Engineer: The target is an Ig-like C2-type domain of the human receptor tyrosine kinase TYRO3: PFFTVEPKDLAVPPNAPFQLSCEAVGPPEPVTIVWWRGTTKIGGPAPSPSVLNVTGVTQSTMFSCEAHNLKGLASSRTATVH

The starting design is a 77-residue minibinder: MSLYERLKKLAKENEPDVEEGIKLFKEAAKEIKSEFNKARLEIALDLIDGAGDSEEDIELKKEFLKIVARKVVKDED

Folding the sequences together gives this model.
């Protein structure tokens, strides 16, 4: 799969909710998205495109998504939210 | 033969059996502690289950099994 949208770095106030976006395309479809905070799964599996709603962070935190289809898997860039 | 060695063998097979690959992925998903690799195996099983059974689909499943097994083995090293 190929990413068309990857998560972006954000600067947010402490404990402020925010969203991260991830979209990947085939071929083939479907493409499934999983979200990671560091090494912990926090979202998915869900169909692409996927928006992760985060309730907030208190310190610099790294997020990424991983896209899967029948041809393989791809990892997004790592987004830092501070 | 350990699950790791079975995954390694699957990753290198020319024409892996889809049913045997599915069984292996199910067993490995129960035993692997890495959240990354567990999720990869579970998603792979869901994708294979959702795909068809045409000759083209079967060939895609064979290649997909090898790709996922290779990724899992690499991360477990």

Where do they meet?

Analyst: The binder's third helix lies across target strands bearing W36, E66 and H68, while its fourth reaches the target's N69 and L70 loop and nearby L73. All structures and outcomes here come from computational prediction rather than measurement.

Engineer: What about changing the binder's I to Y at position 43, with K to V at position 71?

Analyst: Binder I43 rests on target T32, V34 and H68, and binder K71 on target L73. The variant scores below the starting design and has no reliable pose. Tyrosine may be too bulky, but either edit could be responsible.

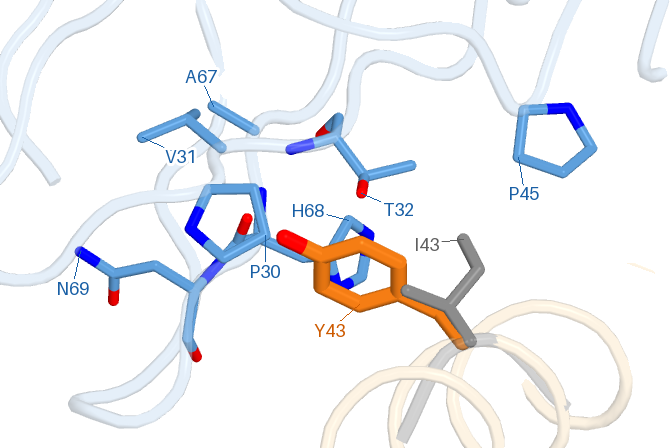
I to Y at position 43, overlaid on the earlier pose near target T32, P45 and H68, with the old side chain gray, the new orange and target residues blue. The close-ups each come from a single predicted structure, whose polar contacts are dashed; the text counts only contacts that most of the models share.

Engineer: And R to N at position 40, with I to L at position 43?

Analyst: Binder R40 forms a salt bridge with target E66 and touches target L73, beside the patch under binder I43. The pair is predicted to be deleterious. Its placement is uncertain, though neutral asparagine cannot form that bridge.

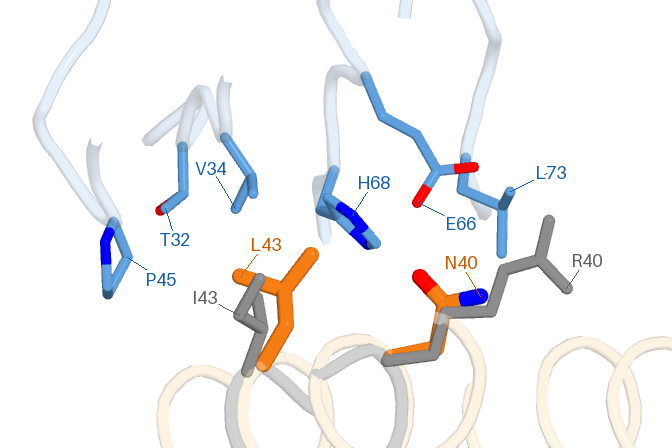
R to N at position 40 and I to L at position 43, overlaid on the earlier pose near target V34, E66 and H68.

Engineer: E to Y at position 35, with I to S at position 43?

Analyst: Binder E35 leans on target W36, and the isoleucine covers target T32, V34 and H68. The modelled interaction gets weaker, with no dependable pose. Serine may supply too little nonpolar surface, although its effect isn't isolated.

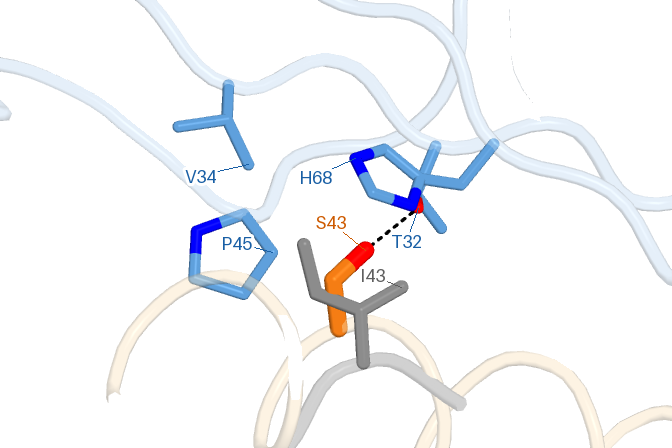
I to S at position 43, with target T32, V34 and H68.

Engineer: What about R to K at position 40 alone?

Analyst: This replaces the arginine paired with target E66, and it scores below the start. The geometry is unresolved, but since lysine keeps the charge, arginine's reach or its flat, hydrogen-bonding tip probably matters.

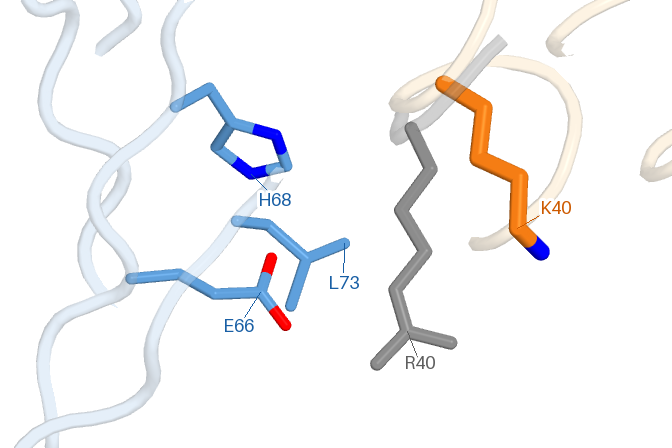
R to K at position 40, with target E66, H68 and L73.

Engineer: F to M at position 64?

Analyst: Binder F64, on the fourth helix, lies against target N69 and L70. The edit is predicted to be deleterious, and there is no trustworthy pose to explain why.

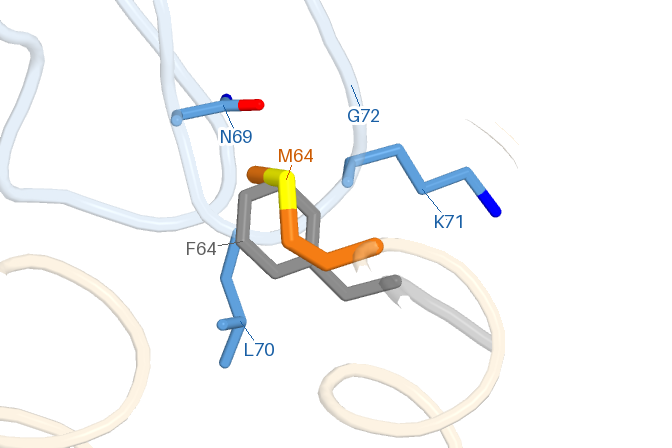
F to M at position 64, with the target loop from N69 to G72.

Engineer: R to A at position 40, with I to K at position 48?

Analyst: Binder R40 pairs with target E66, whereas binder I48 only grazes target L70. The modelled interaction weakens and the placement is unclear. Losing the salt bridge is a plausible cause, though the lysine may contribute.

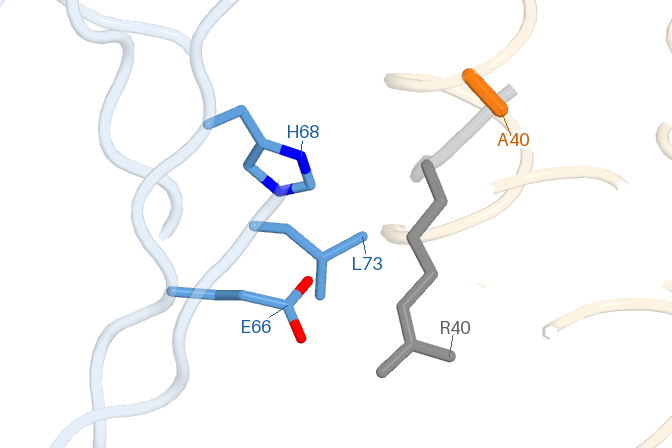
R to A at position 40, overlaid on the earlier pose near target E66, H68 and L73.

Engineer: Suppose R to K at position 40 is combined with I to S at position 43?

Analyst: The original residues span target E66, L73, T32, V34 and H68. This variant scores below the start, without a settled pose, consistent with the earlier variants containing either edit.

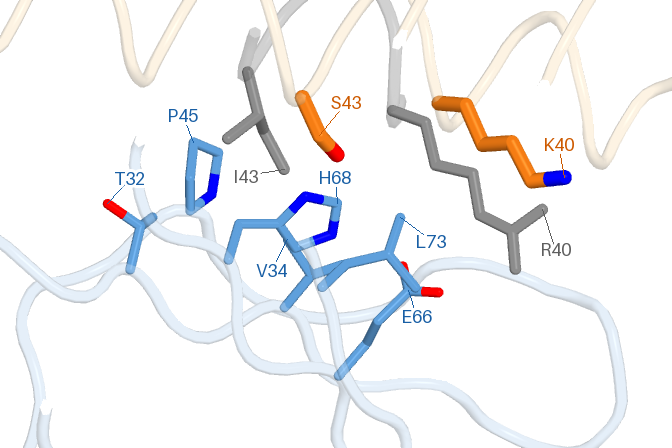
R to K at position 40 and I to S at position 43, with target V34, E66 and H68.

Engineer: F to I at position 36, with L to M at position 47?

Analyst: Binder F36 contacts target W36 and T39, and binder L47 contacts target H68, N69 and L70. The pair is predicted to be deleterious. No reliable arrangement emerges, so the cause stays open.

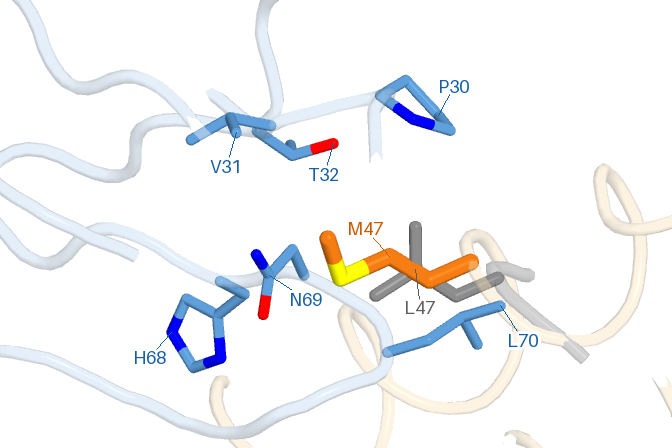
L to M at position 47, with target H68, N69 and L70.

Engineer: F to R at position 36?

Analyst: Replacing that phenylalanine beside target W36 and T39 makes the modelled interaction far stronger, and this variant becomes the running best. Binder R36 still lies against target W36 but leaves T39. Arginine can stack on tryptophan, and its charge may suit nearby target E66.

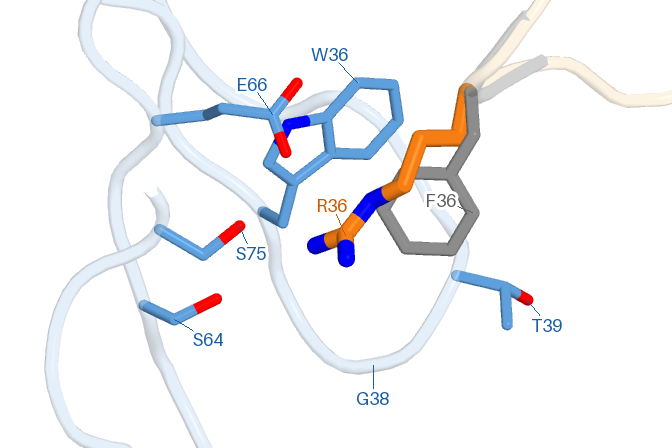
F to R at position 36, with target W36, G38, T39 and E66.

Engineer: From there, E to I at position 35, with L to M at position 47?

Analyst: Binder E35 now touches target W36 and K41 and hydrogen-bonds to the latter's backbone, while binder L47 meets target H68 through L70. The variant scores far below the running best and cannot be placed reliably. Isoleucine's side chain cannot make that bond, but the methionine, present in an earlier losing pair, is also suspect.

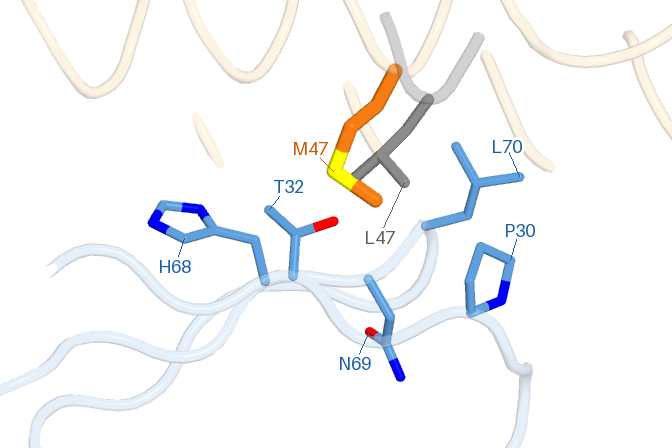
L to M at position 47, with target P30, T32, H68 and L70.

Engineer: L to F at position 47, with F to L at position 64?

Analyst: Both old residues touch target N69 and L70, with the leucine also reaching target H68 and the phenylalanine target G72. The swap is predicted to be beneficial and is carried forward. Binder F47 adds target P30 and T32, while binder L64 keeps only target L70. Binder A51 gains target L70, and binder I43 loses target T32, V34 and P45. The ring may fit better at position 47, but neither edit is isolated.

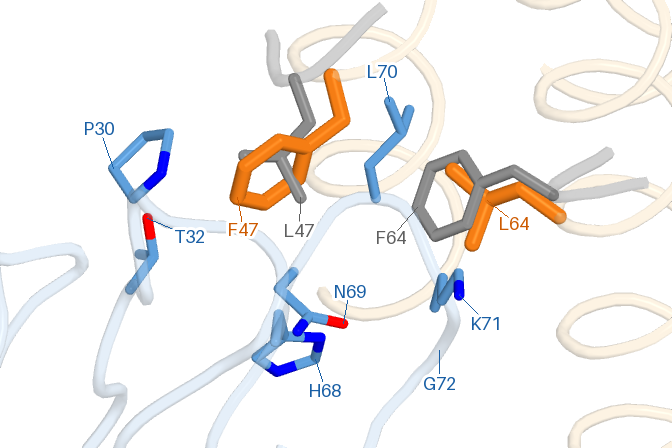
L to F at position 47 and F to L at position 64, with target P30, T32, H68 and L70.

Engineer: E to S at position 63, with L to N at position 64?

Analyst: Binder E63 has no consistent partner, and binder L64 touches target L70. The variant scores above the running best and replaces it. Binder S63 hydrogen-bonds to the backbone of target K71. Binder N64 bonds to the backbone of target N69 and L70, nestles against L70 through G72, and makes a backbone-to-backbone bond with target K71.

Binder L60, I67 and V68 also gain target P28, G72 and L73 respectively, though binder F47 loses target P30. Small polar side chains probably suit this loop because they can satisfy its exposed backbone groups.

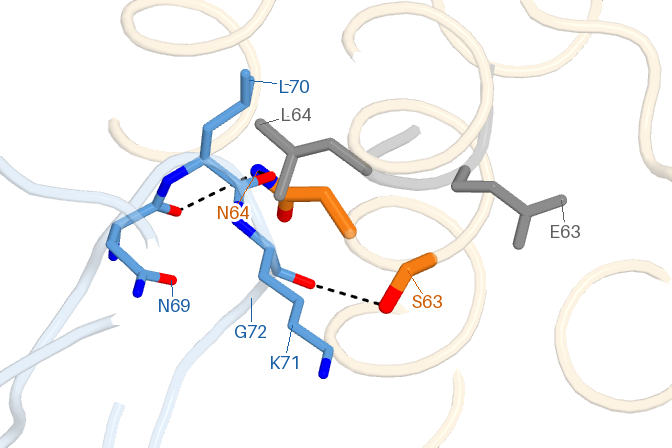
E to S at position 63 and L to N at position 64, with target N69 through G72.

Engineer: R to E at position 36?

Analyst: Binder R36 lies on target W36 and here hydrogen-bonds to the backbone of target G38. The modelled interaction gets far weaker. The glutamate touches target W36 and T39 but lacks that bond. Binder E35 and A39 lose target W36, although binder R40 adds packing against target E66. A negative charge near that target glutamate is probably unfavorable.

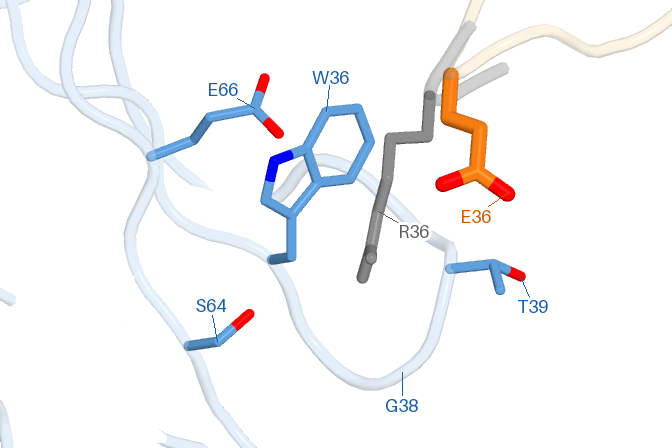
R to E at position 36, with target W36, G38, T39 and E66.

Engineer: L to P at position 60?

Analyst: Binder L60 contacts target P28, L70 and K71. The edit is predicted to be deleterious. Proline keeps the latter two contacts, but binder N64 loses its bond to target N69, and binder I67 leaves target G72. Lacking a backbone amide hydrogen, proline may distort the fourth helix.

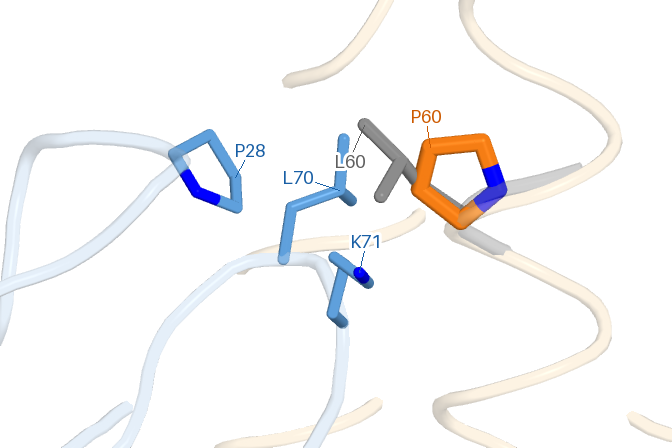
L to P at position 60, with target P28, L70 and K71.

Engineer: R to S at position 40?

Analyst: The arginine still bridges to target E66 and rests on target L73. The variant scores below the running best. Serine scarcely reaches the target. Binder R36 picks up target S64 and E66, and binder K71 forms a salt bridge with that glutamate, but bonds to the backbone of target G38 and N69 disappear. The rearrangement apparently cannot replace arginine.

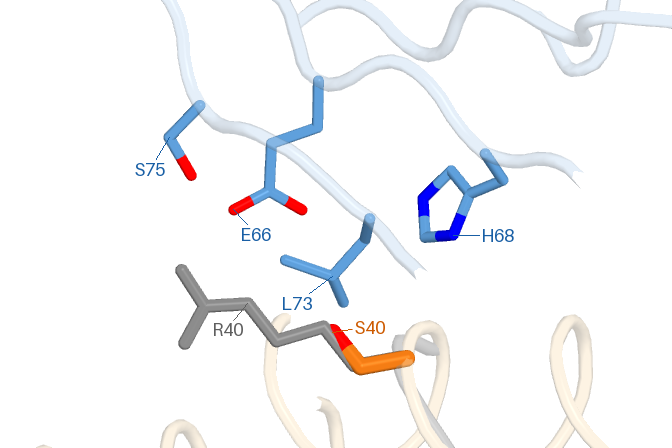
R to S at position 40, with target E66, H68 and L73.

Engineer: K to R at position 30, with A to M at position 39?

Analyst: Binder K30, on the second helix, makes no lasting target contact, and binder A39 touches target W36. The modelled interaction gets stronger, and both edits are kept. Binder R30 also lacks a steady partner, while binder M39 spans target W36 and K41. Methionine's reach is the likelier explanation, though no variant separates the two.

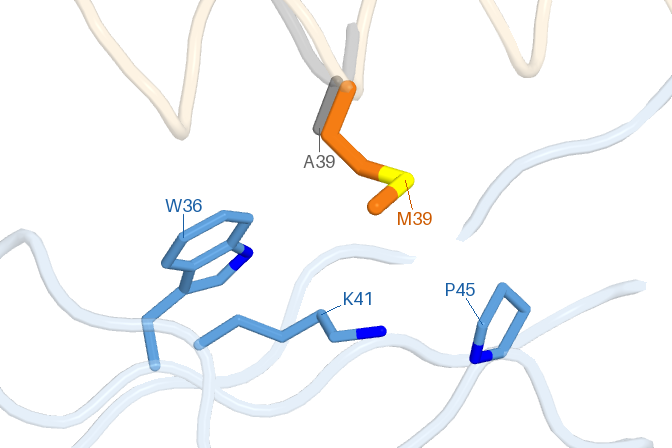
A to M at position 39, with target W36, K41 and P45.

Engineer: Which design is best overall?

Analyst: That variant, which scores far above the start and has a confidently predicted interface: MSLYERLKKLAKENEPDVEEGIKLFKEAAREIKSERNKMRLEIALDFIDGAGDSEEDIELKKSNLKIVARKVVKDED

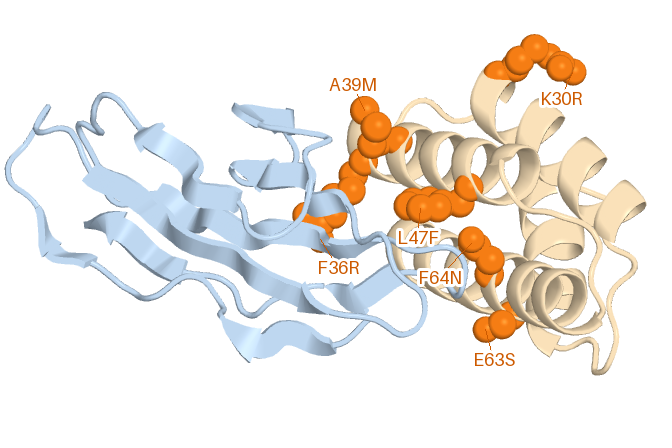
The whole final complex, with the target pale blue, the binder pale orange and side chains that differ from the start as orange spheres.

Engineer: What does this target want from a binder?

Analyst: On the binder's third helix, the predictions favor arginine at positions 36 and 40, the preferences best supported by single edits. Both form salt bridges with target E66 in the final model, while binder E35, R36 and M39 surround target W36. Nonpolar binder I43 and F47 cover target H68.

On the fourth helix, they favor small polar residues, S63 and N64, bonding to the target loop's backbone, flanked by nonpolar binder L60, I67 and V68. The choices at positions 39, 47, 63 and 64 rest on paired edits.

They disfavor glutamate at binder position 36, proline at 60, and replacing arginine at 40, even with lysine. Every variant altering binder E35 or I43 also scores lower, though always alongside another edit.